Mutations in an antibody Fv modelled against an SMI1-KNR4 cell-wall protein

The target was an SMI1-KNR4 cell-wall protein from Bacillales, possibly a single domain of it.

Target sequence (residues cited without a prefix): MKDIINLIYGGKPGVDEETLNTTENSLGASFPSQYKELVKLINNCEIGEWIFYPIKDPKNIRKTWDDIVRNNQPSVRFTHIPEDLIQFAENGTGNKLCFKINNNKMEEAIYFWDCETGLTEKIADNLKQFIQQEYELDNEVDLDDE

Starting Fv (heavy chain H: and light chain L:, each numbered sequentially): VH: QVQLQESGAEVMKPGASVKISCKATGYITPNLYIEWMKQRPGGGLEYIGEILVNTGAAYYNEKFKGKATFTADTSSNTAYMQLSSLTSEDSAVYYCARYVNSELYWGQGTTLTVSS VL: DIELTQSPATLSVTPGDSVSLSCRASQSVSKALHWYQQKSHEPPRLLIKYASTLESGIPSRFSGSGSGTDFTLSINSVETEDFGMYFCGQSTQLPVTFGGGTKLEIK

In silico complex, binder last:
């Protein structure tokens, strides 16, 4: 995770293991290992167009109040996002990035929920791969010169 | 494999209360969201609200606040809806529904008849 | 609350006809408009989500179009199993709301 941290901007101080465990208990599932690595380094980060929901941090409640648990409650959930998805990031269009729950664990794969179609699509095998893909798209490299 | 089993039909007198159950079986996740809908004879669907069974967190359509109360039993994966102060306007079929694996699943419906 | 107005209230057709059902929203719902079929004594069935995305297992003779406030469900070459009630519903904001329905019946 540290080897790609320079692709990440914005955010709040990282959270400790106890804070992360509290959030996992509230969601009823454990986070992917790469996501846990990320949020221990930087919370509420921005990657490409995506803003990651914060982990609620007792040391910074005022700035982490709109957290991942809140954004997965019935009162803020749209009826047609499948219940086995945990949304962890948004981009201001209504689209979501999600983890899929399997046996009380969130899978490493990154899913995109499309608010225009209602469809879910796997877009990366894990968070590091997703971050690399976003870096490549953000740079808009002209590969024809290679 | 995914199923929602609602409690059986009810015939009630005005002023009574009734509790309708919706039990989820098959594929169960920690995020078991149960939605509740009302359908009067010849009428369209009305959304009552929803509950997250794991935490008891709920949303109510304002129209049904004071009429409907949601509860849940996490150990049995069962959501409950209580309807209070029954009138003839509450006579309807009540559905529970669940959206999982990109599919919408419905209970079979619970028919409530309120008559003197 | 967002009101959904469906028209016509009833369509009487012969199997093989092609039909269109209208749903009009009182304010924009973007693409968050869904179509349901309900046969007698059955729960509703989701046909189309997000205006035009066909649900798994739904025949391709069903299609949807629209965005914002005006939406259409089309059925090419109606089959006998298609008769029943059709509802639209919106999920752009809470509370979720539904149209009054269009009855598709045999002529």
């Amino acid at each position: 995770m540290k080897d790609i941290i320079n692709l990440i901007y914005g955010g709040k101080p990282g959270v400790d293991e106890e804070t992360l465990n509290t959030t996992e208990n509230s969601l009823g599932a454990s986070f992917p290992s790469q996501y846990k690595e990320l949020v221990k380094l930087i919370n509420n980060c921005e990657i490409g167009e995506w803003i990651f929901y914060p982990i609620k941090d007792p040391k910074n409640i005022r700035k982490t109040w709109d957290d991942i648990v809140r954004n997965n409650q019935p009162s803020v959930r749209f009826t047609h996002i499948p219940e086995d998805l945990i949304q962890f990031a948004e981009n201001g269009t209504g689209n979501k990035l999600c983890f899929k729950i399997n046996n009380n664990k969130m899978e490493e794969a990154i899913y995109f929920w499309d608010c225009e179609t209602g469809l879910t699509e796997k877009i990366a095998d894990n968070l590091k791969q997703f971050i690399q893909q976003e870096y490549e798209l953000d740079n808009e490299v002209d590969l024809d010169d290679e | 494999q995914v199923q929602l089993q609602e409690s059986g039909a009810e015939v009630m007198k005005p002023g009574a209360s009734v509790k309708i159950s919706c039990k989820a079986t098959g594929y169960i996740t920690p995020n078991l969201y149960i939605e509740w809908m009302k359908q009067r004879p010849g009428g369209g669907l009305e959304y009552i609200g929803e509950i997250l069974v794991n935490t008891g967190a709920a949303y109510y359509n304002e129209k049904f606040k004071g009429k409907a109360t949601f509860t849940a039993d996490t150990s049995s994966n069962t959501a409950y809806m209580q309807l209070s102060s029954l009138t003839s306007e509450d006579s309807a079929v009540y559905y529970c529904a669940r959206y999982v694996n990109s599919e919408l699943y419905w209970g079979q419906g619970t028919t409530l008849t309120v008559s003197s | 609350d967002i009101e959904l107005t469906q028209s016509p209230a009833t369509l009487s057709v012969t199997p093989g006809d092609s039909v269109s059902l209208s749903c009009r929203a009182s304010q924009s719902v973007s693409k968050a408009l869904h179509w349901y079929q309900q046969k007698s004594h059955e729960p509703p069935r989701l046909l189309i989500k997000y205006a035009s995305t066909l649900e798994s297992g739904i025949p391709s003779r069903f299609s949807g179009s629209g965005s914002g406030t005006d939406f259409t469900l089309s059925i090419n070459s109606v089959e006998t199993e298609d008769f029943g009630m059709y509802f639209c519903g919106q999920s752009t904001q809470l509370p979720v709301t539904f149209g009054g329905g269009t009855k598709l019946e045999i002529k």

All structures and outcomes were predicted by computation and assessed at the binding interface, not measured.

Trial 1 combined H:Thr29His with L:His34Thr and ranked far worse than the starting design. H:Thr29, in CDR-H1, had hydrogen-bonded to the target's Glu83, while L:His34, in CDR-L1, had rested against His80. The variant could not be placed reliably on the target. Either the bulkier histidine or the shorter threonine may have been responsible.

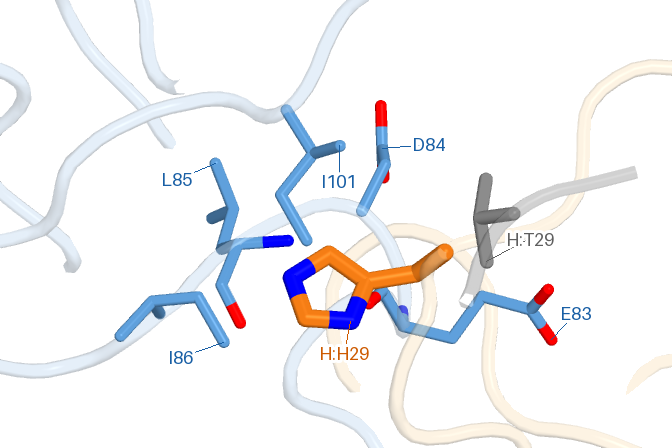
H:Thr29His overlaid on the earlier pose near Glu83 and Asp84, with the old side chain gray, the new one orange and target residues blue. Here and below, any dashes link polar atoms that lie close in one sampled model; only those that persist from model to model count as bonds in the text.

In trial 2, H:Asn101Gly was applied to the starting design, and the modelled interface deteriorated sharply. This CDR-H3 asparagine had only grazed Asp84, yet no dependable binding mode emerged without it. So slight a contact did not explain the result, although glycine may have loosened the loop.

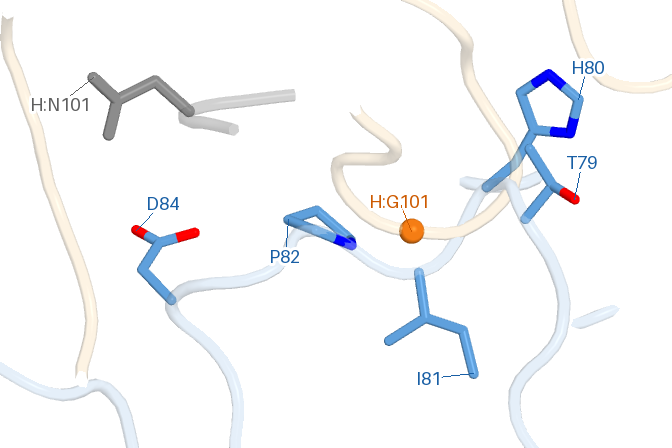
H:Asn101Gly overlaid on the earlier pose near Pro82 and Asp84.

Trial 3 paired H:Tyr33Phe with H:Asn101Gly and ranked better than the start, becoming the current lead. H:Tyr33, in CDR-H1, had hydrogen-bonded to Arg77 and the Asn72 backbone and touched Pro74, Arg77 and Glu83. Phenylalanine gave up both bonds and the Glu83 contact, lying against Gln73, Pro74 and Arg77. The H:Gly101 backbone formed a hydrogen bond to Asp84, and H:Leu32 reached Glu83, while H:Pro30 left Asn104. Removing the hydroxyl may have let the Fv settle into a position that suited the glycine. Phenylalanine was never tested alone, so the gain belonged to the pair.

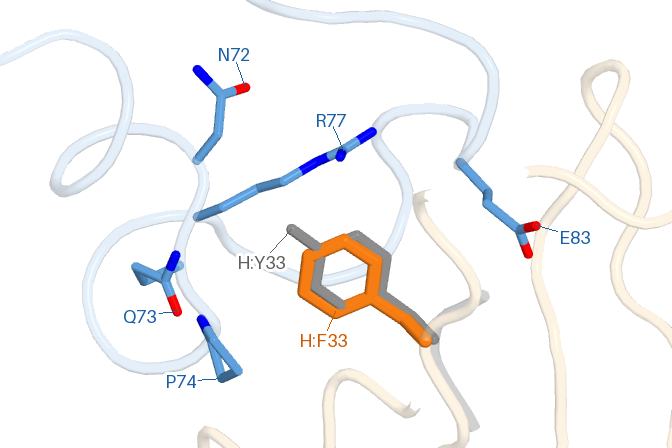
H:Tyr33Phe with Asn72, Gln73, Pro74, Arg77 and Glu83.

With L:Tyr50Asn, trial 4 was predicted to bind far more weakly than the current lead. The CDR-L2 tyrosine had covered Trp113 and the stretch from Cys115 to Gly118. The variant's placement was uncertain, probably because a small amide could not replace that broad aromatic surface.

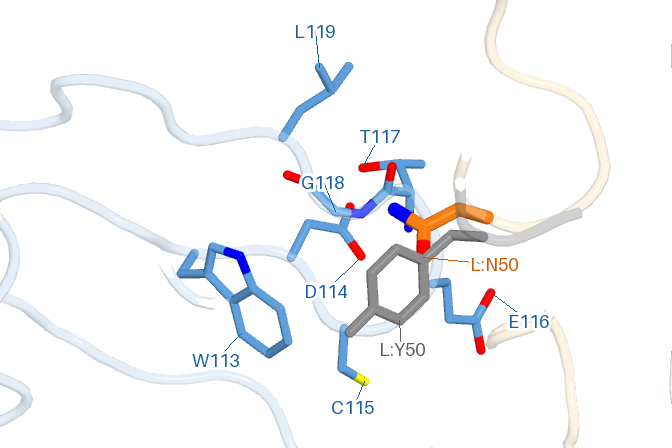
L:Tyr50Asn overlaid on the earlier pose beside Trp113 to Leu119.

Trial 5, H:Tyr99Leu, ranked far worse. Leucine kept this CDR-H3 position's backbone hydrogen bond with Glu83 and its contacts with His80 and Pro82, but no longer reached Ile81. Elsewhere, H:Leu32 lost Glu83, and both H:Val100 and H:Gly101 lost Asp84. The tyrosine thus appeared to help seat the surrounding loops in a way that leucine could not.

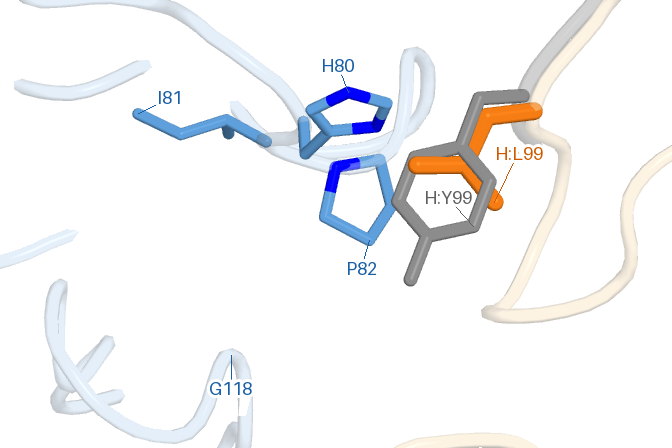
H:Tyr99Leu with His80, Ile81 and Pro82.

H:Tyr59His and L:Thr53Lys together made trial 6, in which the modelled interface deteriorated greatly. H:Tyr59, in CDR-H2, had touched Ser75, and L:Thr53, in CDR-L2, had hydrogen-bonded to the Thr117 backbone while contacting Leu119. No trustworthy complex was obtained. A long lysine may have been a poor substitute for threonine's short-range bond, but its effect could not be separated from the histidine's.

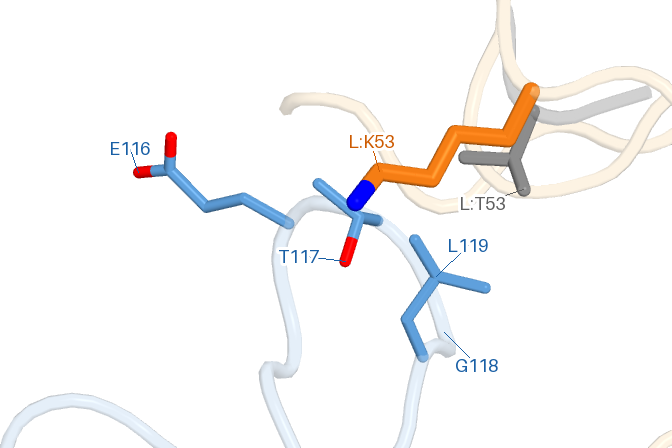
L:Thr53Lys overlaid on the earlier pose near Thr117 and Leu119.

Trial 7 introduced H:Gly101Ala and L:Leu94Phe and ranked far worse. The glycine had supplied the backbone bond to Asp84, and the CDR-L3 leucine had nestled against Ser75 and Phe78. Both replacements added bulk, so crowding at either site could have explained why the variant found no convincing position.

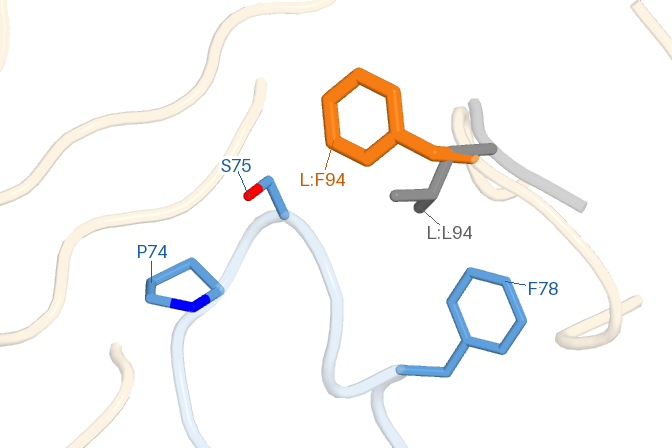
L:Leu94Phe overlaid on the earlier pose near Ser75 and Phe78.

The mutations of trial 8, H:Thr29Ser and H:Ser102Leu, gave much weaker predicted binding. H:Thr29 had bonded to Glu83 and touched Asp84, whereas H:Ser102, in CDR-H3, had merely brushed Pro82 and Thr120. Serine retained a hydroxyl at position 29, yet the docking became unreliable. The missing methyl group or the larger leucine may have been the cause.

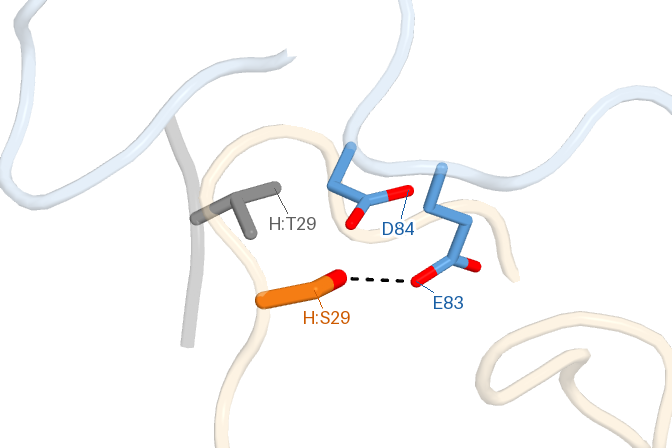
H:Thr29Ser with Glu83 and Asp84.

In trial 9, H:Ala57Asp ranked far worse. This CDR-H2 position touched Pro74 before and after the mutation, but the Fv shifted, separating H:Leu32 from Glu83 and L:Leu94 from Ser75. A carboxylate pressed against a nonpolar proline ring would shed water without gaining a partner, which may have driven the movement.

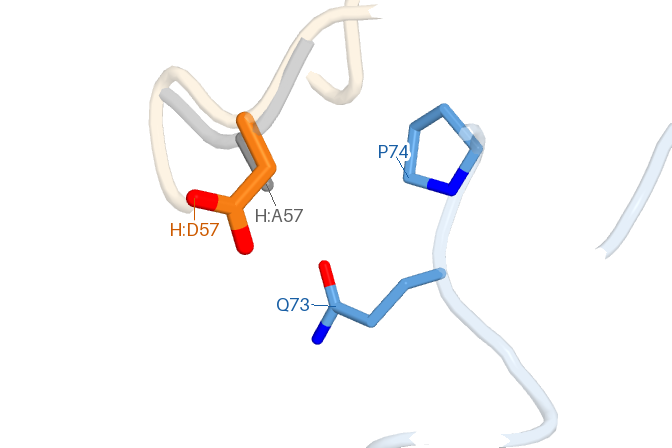
H:Ala57Asp with Gln73 and Pro74.

Trial 10 made two leucine substitutions, H:Asn31Leu and H:Asn54Leu, and the modelled interface deteriorated severely. H:Asn31, in CDR-H1, had lain against Glu83 and hydrogen-bonded to its backbone, while H:Asn54, in CDR-H2, had no consistent partner. The variant's binding mode was unresolved. A leucine side chain could not make the bond at position 31, a plausible but unisolated cause.

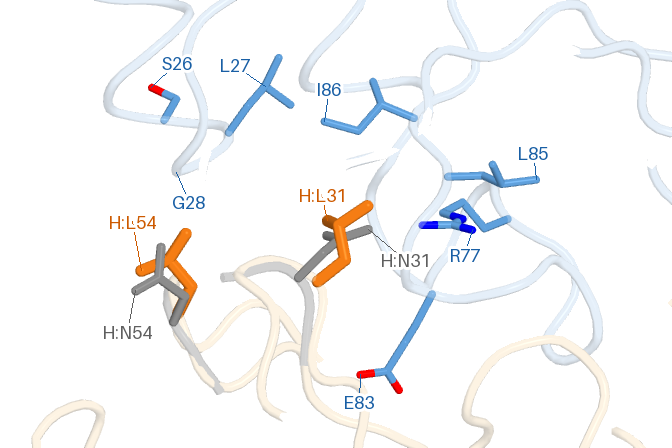
H:Asn31Leu and H:Asn54Leu with Ser26 to Gly28, Arg77 and Glu83.

Trial 11, comprising H:Asn31Tyr and H:Glu35Ser, ranked far worse and yielded no credible placement. A large ring replaced the compact amide bonded to Glu83. H:Glu35, in CDR-H1, had no persistent target contact in the current lead, though it might have supported the Fv's own structure. Together with trial 10, this suggested a role for H:Asn31 without proving one.

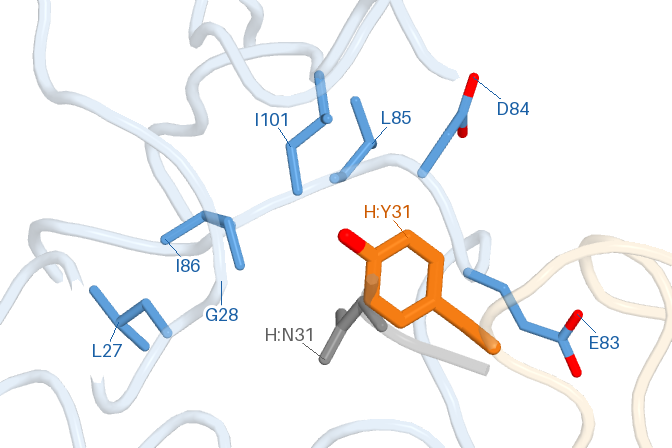
H:Asn31Tyr with Leu27, Gly28 and Glu83 to Ile86.

For trial 12, H:Tyr59Asn was joined by H:Arg98Asp, and predicted binding was far weaker. H:Arg98, in CDR-H3, had formed a salt bridge with Glu83, whereas aspartate found no stable partner. The Fv adopted a different pose, in which position 59 had left Ser75 and only skimmed Ile61. Charge reversal opposite Glu83 was a likely contributor, although the tyrosine was lost at the same time.

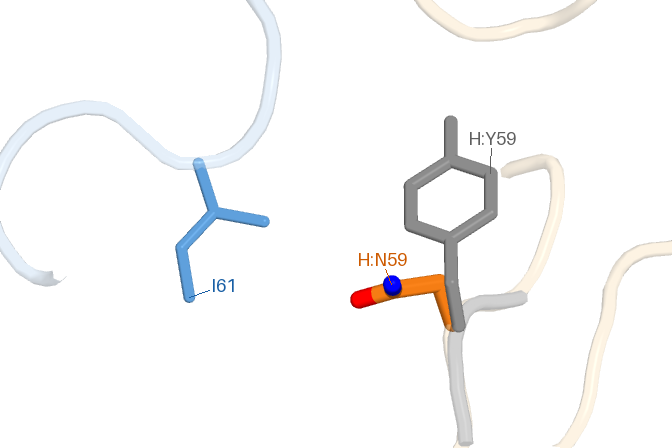
H:Tyr59Asn near Ile61, with the earlier binder overlaid on the new pose.

Trial 13, L:Tyr50Asp, ranked far worse, and the model could not settle on a complex. Like asparagine in trial 4, aspartate lacked the ring that had spanned Trp113 and Cys115 to Gly118. Repulsion from Glu116 was possible, but the similar result with neutral asparagine pointed to lost packing as the shared cause.

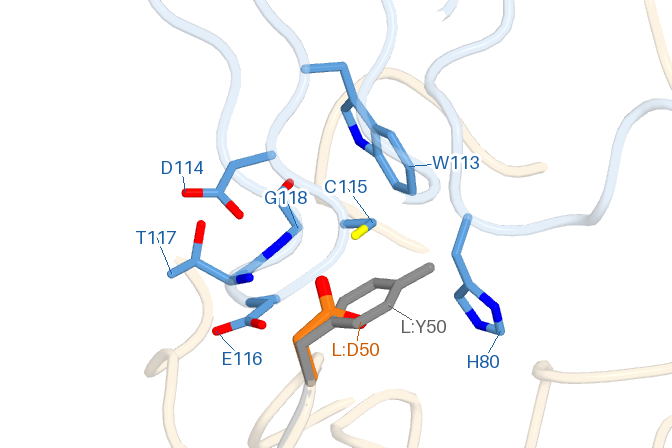
L:Tyr50Asp overlaid on the earlier pose near His80 and Trp113 to Gly118.

With H:Leu52Ile and H:Tyr99Asn in trial 14, the modelled interface deteriorated. Isoleucine preserved the CDR-H2 contact with Pro74. H:Asn99 kept the backbone bond with Glu83 and added a hydrogen bond to the His80 backbone, but gave up the packing along His80, Ile81 and Pro82. The new bond may have partly compensated, since the decline was milder than with leucine in trial 5, though the second mutation clouded that comparison.

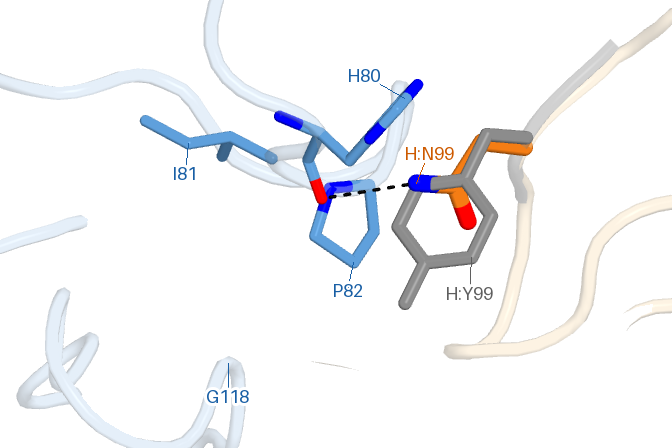
H:Tyr99Asn with His80, Ile81 and Pro82.

Trial 15 introduced H:Asn54Arg, which was predicted to bind more tightly and was carried forward as the current lead. Where asparagine had made no lasting contact, arginine hydrogen-bonded to the backbones of Asn25, Ser26 and Leu27 and lay against Leu27 and Gly28. These residues marked the end of a target helix, where exposed carbonyls typically welcome a positively charged donor. Arginine's reach probably allowed it to cap that helix.

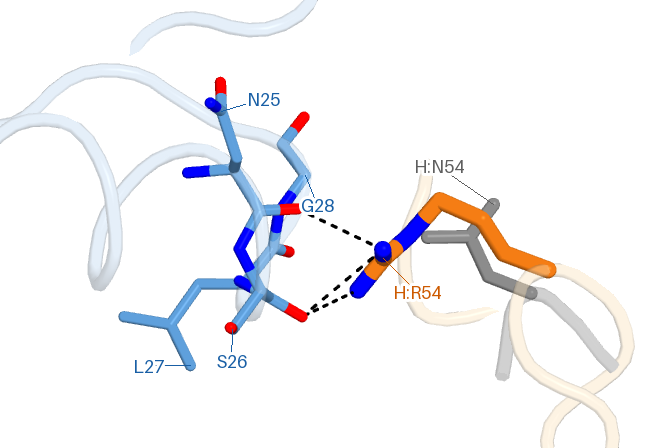
H:Asn54Arg with Asn25, Ser26, Leu27 and Gly28.

Trial 16 combined H:Tyr99Leu and L:Leu94Phe and ranked far worse than the new lead. The tyrosine had covered His80 to Pro82, and the leucine had touched Ser75. The variant's position on the target was poorly defined. Because H:Tyr99Leu had been damaging alone in trial 5, the result said little about the phenylalanine.

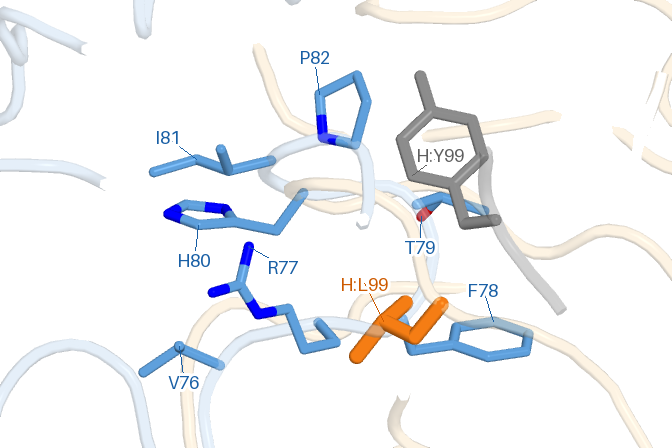
H:Tyr99Leu overlaid on the earlier pose near Thr79 to Pro82.

In trial 17, H:Tyr59Lys gave weaker predicted binding. Lysine maintained the tyrosine's contacts with Pro74 and Ser75 and added a hydrogen bond to the Pro74 backbone, but H:Tyr27 lost its bond to the backbone of the target's Ile101. A flexible chain may have braced the Fv less well than a flat ring against this loop.

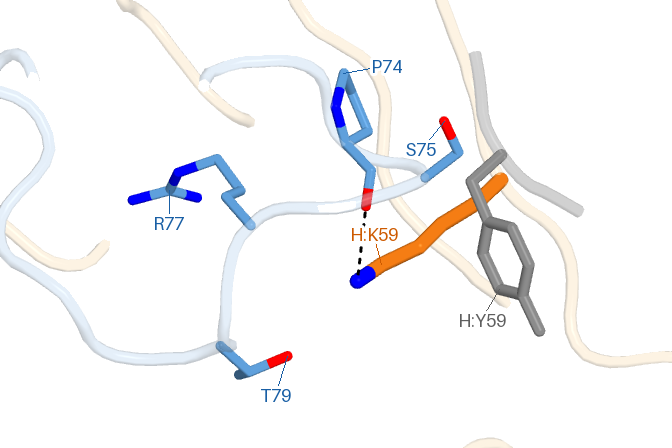
H:Tyr59Lys with Pro74, Ser75 and Arg77.

The best design overall was that of trial 15, carrying H:Tyr33Phe, H:Asn54Arg and H:Asn101Gly. It ranked far better than the start, and its interface was predicted with confidence.

Final sequence: VH: QVQLQESGAEVMKPGASVKISCKATGYITPNLFIEWMKQRPGGGLEYIGEILVRTGAAYYNEKFKGKATFTADTSSNTAYMQLSSLTSEDSAVYYCARYVGSELYWGQGTTLTVSS VL: DIELTQSPATLSVTPGDSVSLSCRASQSVSKALHWYQQKSHEPPRLLIKYASTLESGIPSRFSGSGSGTDFTLSINSVETEDFGMYFCGQSTQLPVTFGGGTKLEIK

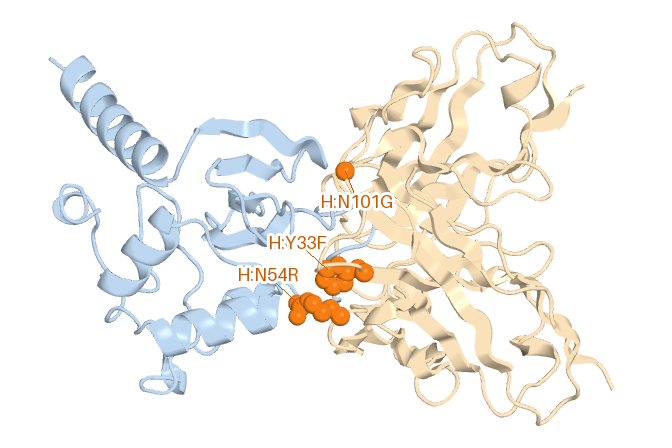
The final complex, with the target pale blue, the binder pale orange and side chains that differ from the start as orange spheres.

The predictions favored a binder that surrounded the target's Glu83 and Asp84 with complementary groups: a positive charge at H:Arg98, compact hydrogen-bonding side chains at H:Thr29 and H:Asn31, and the backbone of H:Gly101, which helped only alongside H:Phe33. Evidence for the first three came from their contacts and from paired mutations. Single mutations gave firmer support for aromatic rings at H:Tyr99, along His80 to Pro82, and at L:Tyr50, across Trp113 and Cys115 to Gly118, and for a long, positively charged donor, H:Arg54, at the helix end formed by Asn25 to Leu27. Around Pro74, the models preferred the largely nonpolar surface of H:Phe33, H:Leu52, H:Ala57 and H:Tyr59.

The predictions disfavored replacing H:Tyr99 or L:Tyr50 with smaller side chains, placing charge against Pro74 from H:57 or H:59, and probably presenting an acid to Glu83. A new hydrogen bond was not enough where it came at the expense of an aromatic ring.